User: The target is a reductase from Weissella: MLIIVRKDQSKIVMGLLSYSPNLPDILAVQREYDWYQSDDNRDILLWRDENTHHFTVLLGVARVYNSLVIRRIVFSPEVQPKQKLKLGRKIYQALQSQYPDQVIMGSIATQKFVTKWRDMQ

The starting nanobody, numbered sequentially, is: QLQLVETGGGLVKPGGSLRLSCVVSGFESSFFHMAWVRQAPGKELEWVSSINVYFEMTYYEDSVKGRFTISTDNAKNTLYLQMSSLKPEDTAVYYCARSVAGIEKFDYWGQGTQVTVSS

Predicted starting complex, target first:
Amino acid sequence: MLIIVRKDQSKIVMGLLSYSPNLPDILAVQREYDWYQSDDNRDILLWRDENTHHFTVLLGVARVYNSLVIRRIVFSPEVQPKQKLKLGRKIYQALQSQYPDQVIMGSIATQKFVTKWRDMQ
Amino acid sequence: QLQLVETGGGLVKPGGSLRLSCVVSGFESSFFHMAWVRQAPGKELEWVSSINVYFEMTYYEDSVKGRFTISTDNAKNTLYLQMSSLKPEDTAVYYCARSVAGIEKFDYWGQGTQVTVSS
Repeated sequence: MLIIVRKDQSKIVMGLLSYSPNLPDILAVQREYDWYQSDDNRDILLWRDENTHHFTVLLGVARVYNSLVIRRIVFSPEVQPKQKLKLGRKIYQALQSQYPDQVIMGSIATQKFVTKWRDMQ
Repeated sequence: QLQLVETGGGLVKPGGSLRLSCVVSGFESSFFHMAWVRQAPGKELEWVSSINVYFEMTYYEDSVKGRFTISTDNAKNTLYLQMSSLKPEDTAVYYCARSVAGIEKFDYWGQGTQVTVSS
């Protein structure tokens, strides 16, 4: 289940952000969090697993014109590598449902994952 | 330079308990993400547990949930793995490791400590 983060969920969000490969310290995590909070066109989304109710994936997204750009994808340690593609497919379908008028796309860093999520057989 | 040293392994009967320690030494802020990883004879490395020290978030592989507890004592620069209800399948060399980027990349490893569970 895909959830838009409210302001009172900052600890779980920053905890997940800290697993991001390019956020090496708490200051980098805080700056990333603040960047999403500083603009109404930016959101942090959490995927809650249907069975465990754990937040297993964080997405950083930005709306730019008619596009929803997935700028950041972070998996919690609980997500096994071989599960990531199937999980990404579910997330992509949920994004299409929640943002029906938006073209879902990646950034330079995320586009290969977004393409795989979209181009599933 | 950062060094990780595991201790506390040994021989224990099924159902027994052990506490592993990993002492972190060196001049780095080393407790951002820490993990325990194990390798049984002839098997691949298996992730066991991780801790996000700053945010106090812990994670466990399914087979150890409810039996193992990861924790830290920052005053002693030490990572712990409390193991209980041990099974023969837990027999392995246990390594502590640090990650500075992502959960799949560990940049510092200890030498390992042997845990043997046998009657």

Model: All structures and binding effects here are computed predictions, not measurements.

User: The first step is N52L/A101D. Binder Asn52 hydrogen-bonds to target Gly15 and Ser18 and touches Tyr19; binder Ala101 has no stable contact. Is the change neutral?

Model: No, it is predicted to be detrimental. Leu52 touches target Gly15 and Tyr19 without hydrogen bonds, and Asp101 meets target Pro21. Either mutation could be responsible.

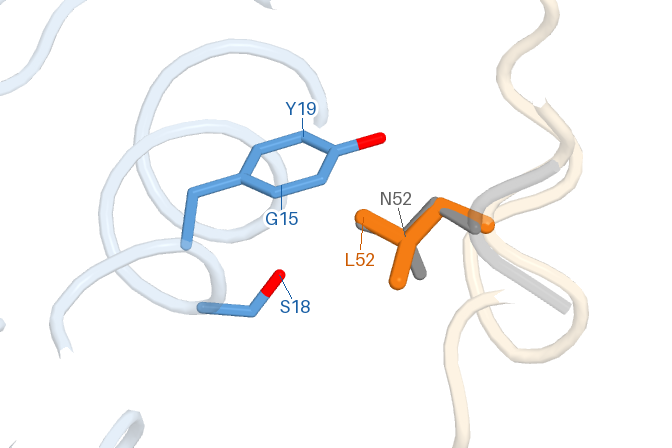
N52L beside target Gly15, Ser18 and Tyr19, with the old side chain gray, the new orange and the target blue. Only one of the repeated predictions is pictured each time, with dashes for its possible hydrogen bonds; some don't hold up in repeat predictions, and the text doesn't count them.

User: Binder Tyr59 lies against target Tyr19, Pro77 and Glu78, while Val100 grazes target Pro24. Is binding diminished in Y59R/V100L/A101G?

Model: Yes, predicted binding falls sharply, with no reliable docking. Losing the aromatic packing at 59 may contribute.

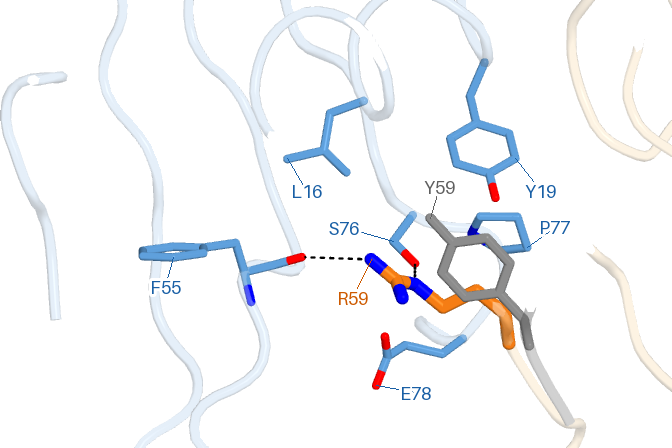
Y59R beside target Tyr19, Pro77 and Glu78.

User: Binder Ile51 brushes target Tyr19, and Tyr54 rests on target Ile26. Is I51V/Y54R favourable or unfavourable?

Model: Strongly unfavourable in the prediction, which cannot place the nanobody confidently. Charged arginine may be a poor partner for the target's hydrophobic Ile26.

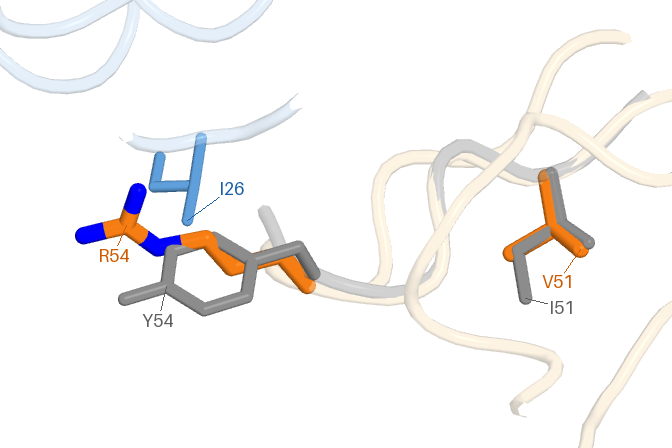
I51V/Y54R overlaid on the reference pose, near target Ile26.

User: N52V/A101F again replaces the binder's hydrogen-bonding Asn52 and unengaged Ala101. Stronger binder, weaker binder or no change?

Model: A stronger predicted binder, and the new reference. Val52 touches target Tyr19, while Phe101 shows no consistent contact. Binder Phe55, Met57 and Tyr59 gain target Val29, Lys11 and Leu16 respectively. Better surrounding packing may outweigh losing the hydrogen bonds and a salt bridge to target Lys84.

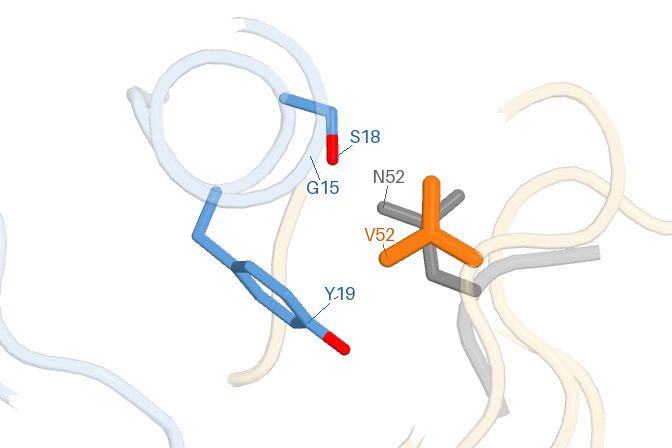
N52V beside target Gly15, Ser18 and Tyr19.

User: Binder Tyr59 now touches target Leu16, Tyr19, Ser76, Pro77 and Glu78. What happens with Y59I?

Model: Modelled binding gets much weaker. Ile59 misses target Leu16 and Ser76, and binder Tyr60 loses its backbone hydrogen bond to target Glu78. Isoleucine seems too short to fill this space between helix and loop.

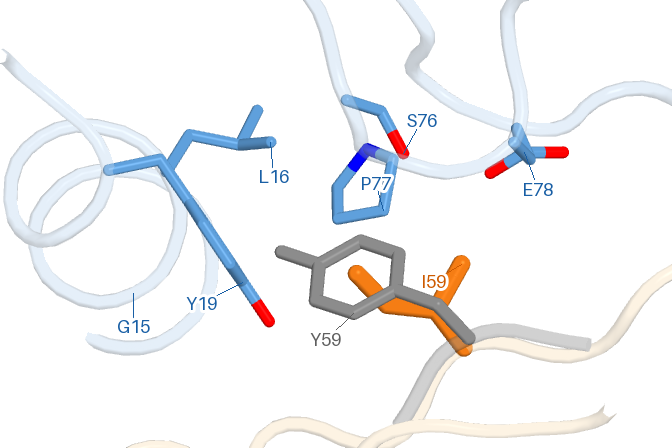
Y59I beside target Leu16, Tyr19, Ser76 and Pro77.

User: Binder Phe55 covers target Met14, Gly15, Ile26 and Val29. How does F55T compare with the reference?

Model: Its predicted affinity falls short. Thr55 keeps only target Met14 and Gly15, probably being too small to span this hydrophobic patch.

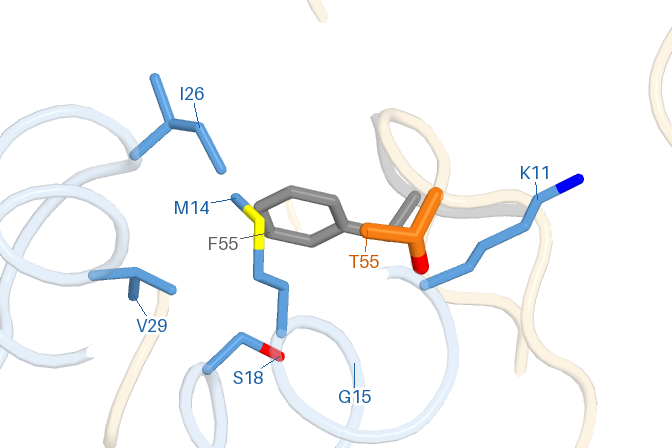
F55T beside target Met14, Gly15, Ile26 and Val29.

User: Binder His33 hydrogen-bonds to target Ser18 and leans on Tyr19. Is H33G neutral?

Model: No, it is computed to be beneficial and becomes the reference. Gly33 makes no lasting contact, while binder Val52 gains target Ser18. The freed space may let neighbours settle, but the contacts do not clearly explain the gain.

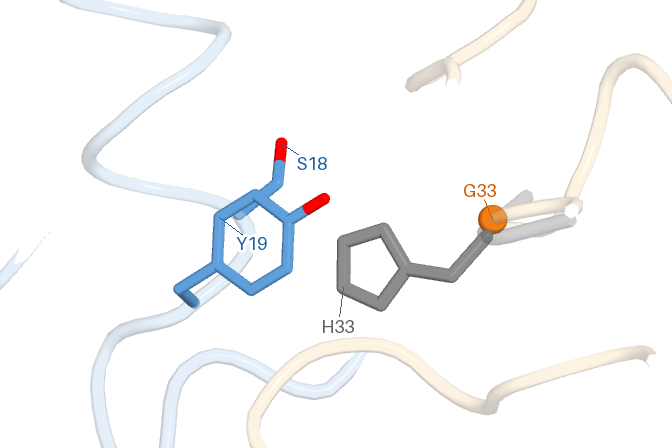
H33G beside target Ser18 and Tyr19.

User: Neither Gly33 nor Ile103 steadily touches the target in this reference. Does G33H/I103G diminish binding?

Model: Yes, predicted binding is diminished. His33 regains its hydrogen bonds, but binder Phe101, which contacts target Ser18 and Ile26 in the reference, loses both. That lost packing may be the cost.

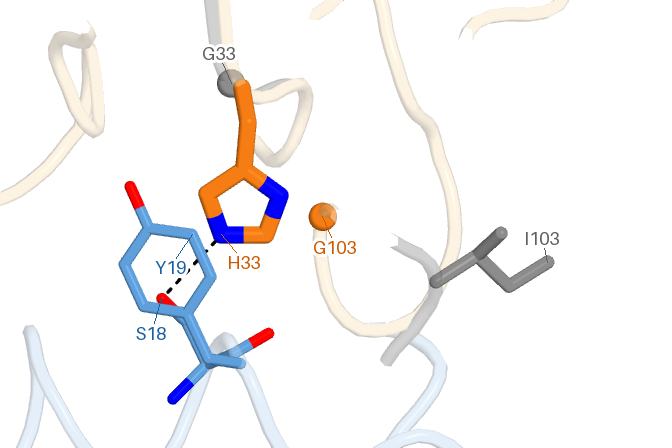
G33H/I103G beside target Ser18 and Tyr19.

User: Binder Phe101 nestles among target Ser18, Pro24, Asp25, Ile26 and Val29. Is F101Y favourable or unfavourable?

Model: Unfavourable, as modelled. Tyr101 touches the same residues, so the contacts offer no explanation; perhaps its hydroxyl is costly to bury.

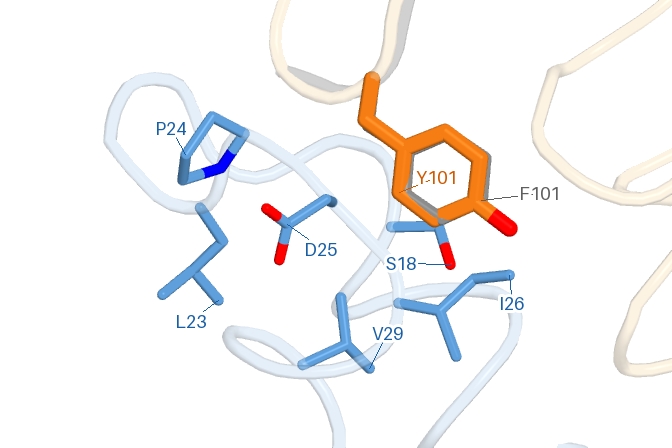
F101Y beside target Pro24, Ile26 and Val29.

User: S30A/Y59M/F101N replaces the binder's well-packed Tyr59 and Phe101, plus Ser30, which skims target Ile26. Stronger, weaker or no change?

Model: Far weaker by prediction, with no dependable binding pose. Removing both aromatic rings plausibly costs too much packing.

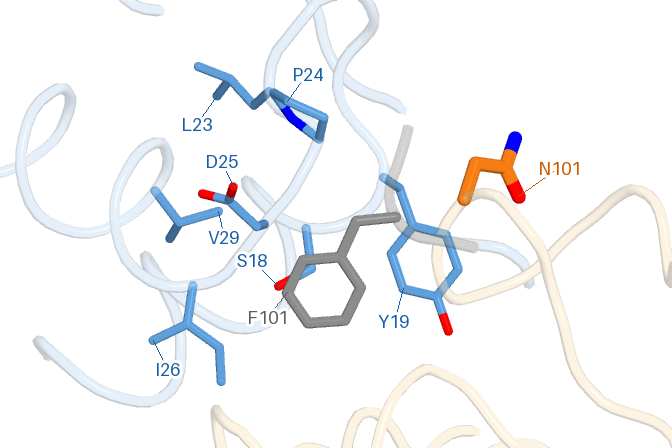
F101N overlaid on the reference pose, near target Pro24, Ile26 and Val29.

User: Binder Met57 touches target Lys11, Ile12 and Gly15, while binder Ser99 has no regular partner. What happens with M57G/S99R/F101P?

Model: Predicted binding gets much weaker. Arg99 reaches target Tyr19, but Gly57 loses contact and Pro101 keeps only target Pro24. The backbone hydrogen bond between binder Gly102 and target Ser18 also disappears. These losses probably add up.

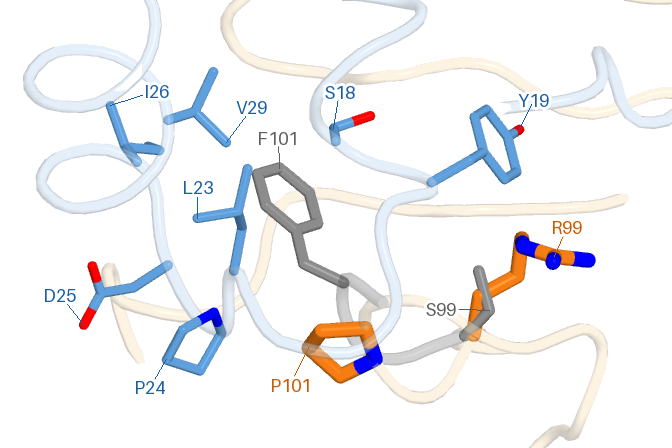
S99R/F101P beside target Ser18, Tyr19 and Pro24.

User: Binder Ser50 only grazes target Tyr19. How does S30D/S50D/F101W compare with the reference?

Model: It falls far short in computed affinity. Trp101 keeps phenylalanine's partners, but the pose shifts, and binder Phe31, Val52 and Phe55 each lose packing. The larger ring, the added negative charges or both could be responsible.

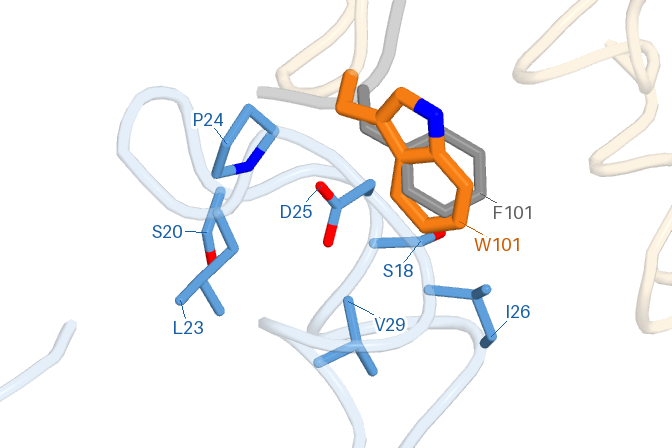
F101W beside target Ser18, Pro24 and Ile26.

User: Binder Ser30 skims target Ile26, while binder Gly33 and Ile103 lack stable contacts. Is S30I/G33H/I103G neutral?

Model: No, it is predicted to be beneficial and becomes the reference. His33 again hydrogen-bonds to target Ser18, this time without binder Phe101 losing contacts. Since G33H/I103G alone is predicted weaker, S30I makes the difference in this combination. Ile30 still only skims target Ile26, so it may act indirectly, through loop shape.

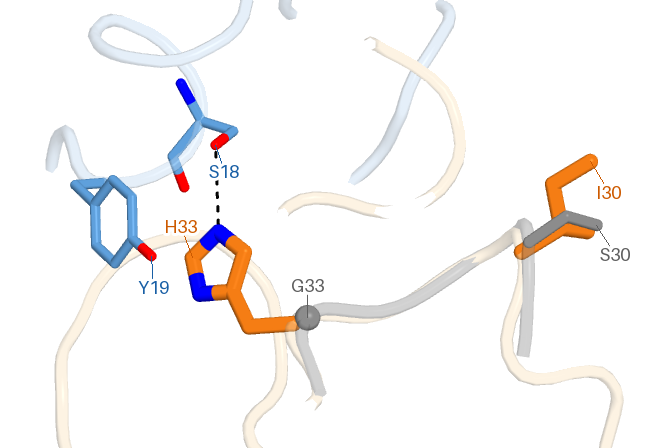
S30I/G33H with target Ser18 and Tyr19.

User: Binder Met57 still touches target Lys11, Ile12 and Gly15. Is binding diminished in M57V?

Model: No, predicted binding is about the same, and the reference keeps Met57. Val57 retains target Lys11 and Gly15, suggesting that reaching Ile12 matters little.

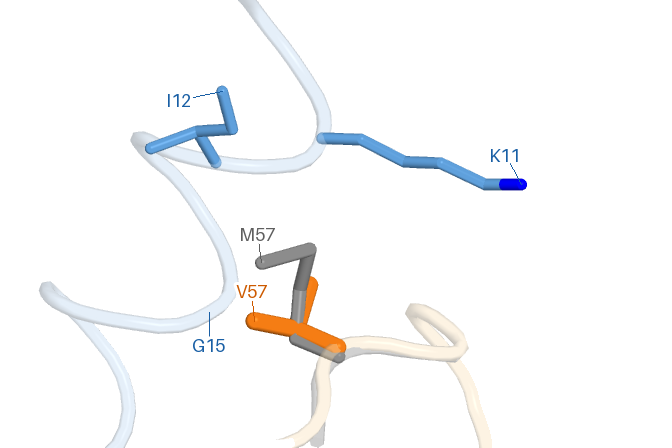
M57V beside target Lys11, Ile12 and Gly15.

User: Binder Tyr54 rests on target Ile26, and Tyr59 bridges the target's helix and loop. Is Y54S/Y59L favourable or unfavourable?

Model: Very unfavourable in the prediction. Ser54 still touches target Ile26, but Leu59 loses target Leu16 and Ser76. The resemblance to Y59I suggests the missing ring at 59 matters, though Y54S may contribute.

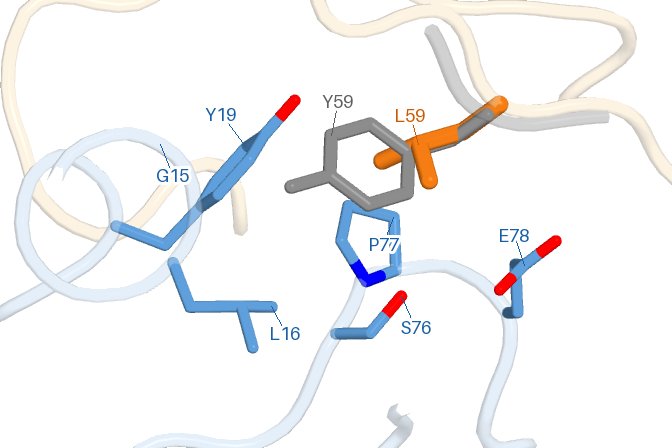
Y59L beside target Leu16, Tyr19, Ser76 and Pro77.

User: Binder Val52 and Tyr59 both touch target Tyr19, and Phe55 covers target Met14, Gly15 and Val29. Is V52T/F55M/Y59K stronger, weaker or unchanged?

Model: Much weaker as computed, and no convincing complex emerges. Trading rings for flexible chains and adding polarity probably undermines hydrophobic packing.

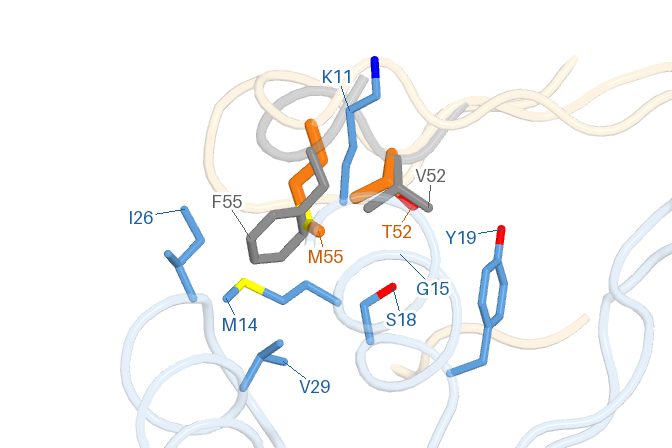
V52T/F55M overlaid on the reference pose, near target Met14, Gly15 and Tyr19.

User: Binder Glu56 brushes target Lys11, and Met57 lies along the same target helix. What happens with E56Y/M57W?

Model: Expected binding drops steeply, and the nanobody's placement becomes uncertain. Two bulky rings may not fit so close to the helix.

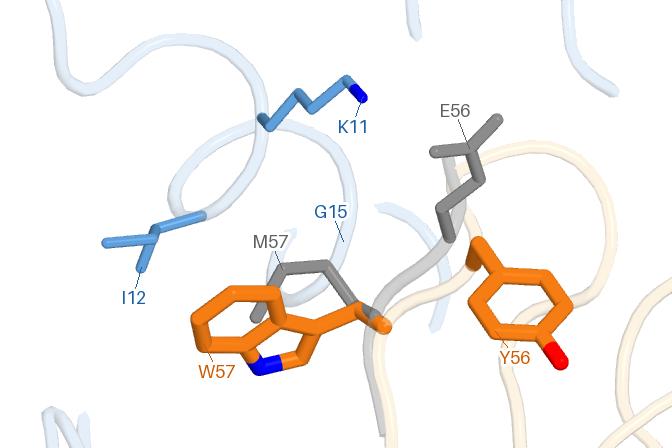
E56Y/M57W beside target Lys11, Ile12 and Gly15.

User: Binder Ser50 has only a glancing contact with target Tyr19. How does S50P compare with the reference?

Model: Its predicted affinity falls far short. Pro50 grazes target Tyr19 and Pro77, binder Tyr59 loses target Leu16, and binder Tyr60 loses its hydrogen bond to target Glu78. Proline may distort the backbone supporting them.

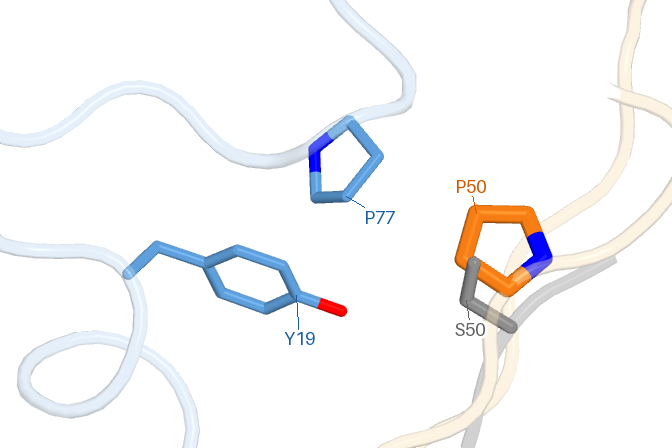
S50P beside target Tyr19 and Pro77.

User: Which design ranks best overall?

Model: The one carrying S30I/N52V/A101F/I103G, with His33 restored, which is predicted to bind far better than the start: QLQLVETGGGLVKPGGSLRLSCVVSGFESIFFHMAWVRQAPGKELEWVSSIVVYFEMTYYEDSVKGRFTISTDNAKNTLYLQMSSLKPEDTAVYYCARSVFGGEKFDYWGQGTQVTVSS

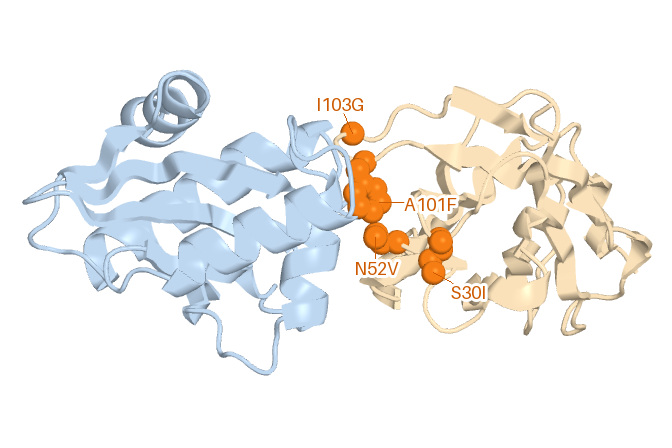
The final complex, with the target pale blue, the binder pale orange and side chains that differ from the start as orange spheres.

User: What does this target want from a binder?

Model: The predictions favour aromatic rings at three binder positions: Tyr59 between target Leu16, Tyr19 and the Pro77 loop; Phe55 across target Met14, Gly15 and Val29; and Phe101 against target Pro24, Ile26 and Val29, where even tyrosine does worse.

Around them, they favour moderately sized hydrophobic residues: methionine or valine at 57, and valine at 52, whose benefit is not separated from that of Phe101. Backbone hydrogen bonds link binder Tyr60 to target Glu78 and binder Gly102 to target Ser18. Binder position 33 depends on context: glycine beats histidine as a single mutation, yet the best design combines His33 with Ile30 and Gly103.

The predictions argue against isoleucine at 59, threonine at 55 and proline at 50. Variants with new charges at the interface, or bulky rings at 56 and 57, also fare poorly, although that evidence comes only from combined mutations.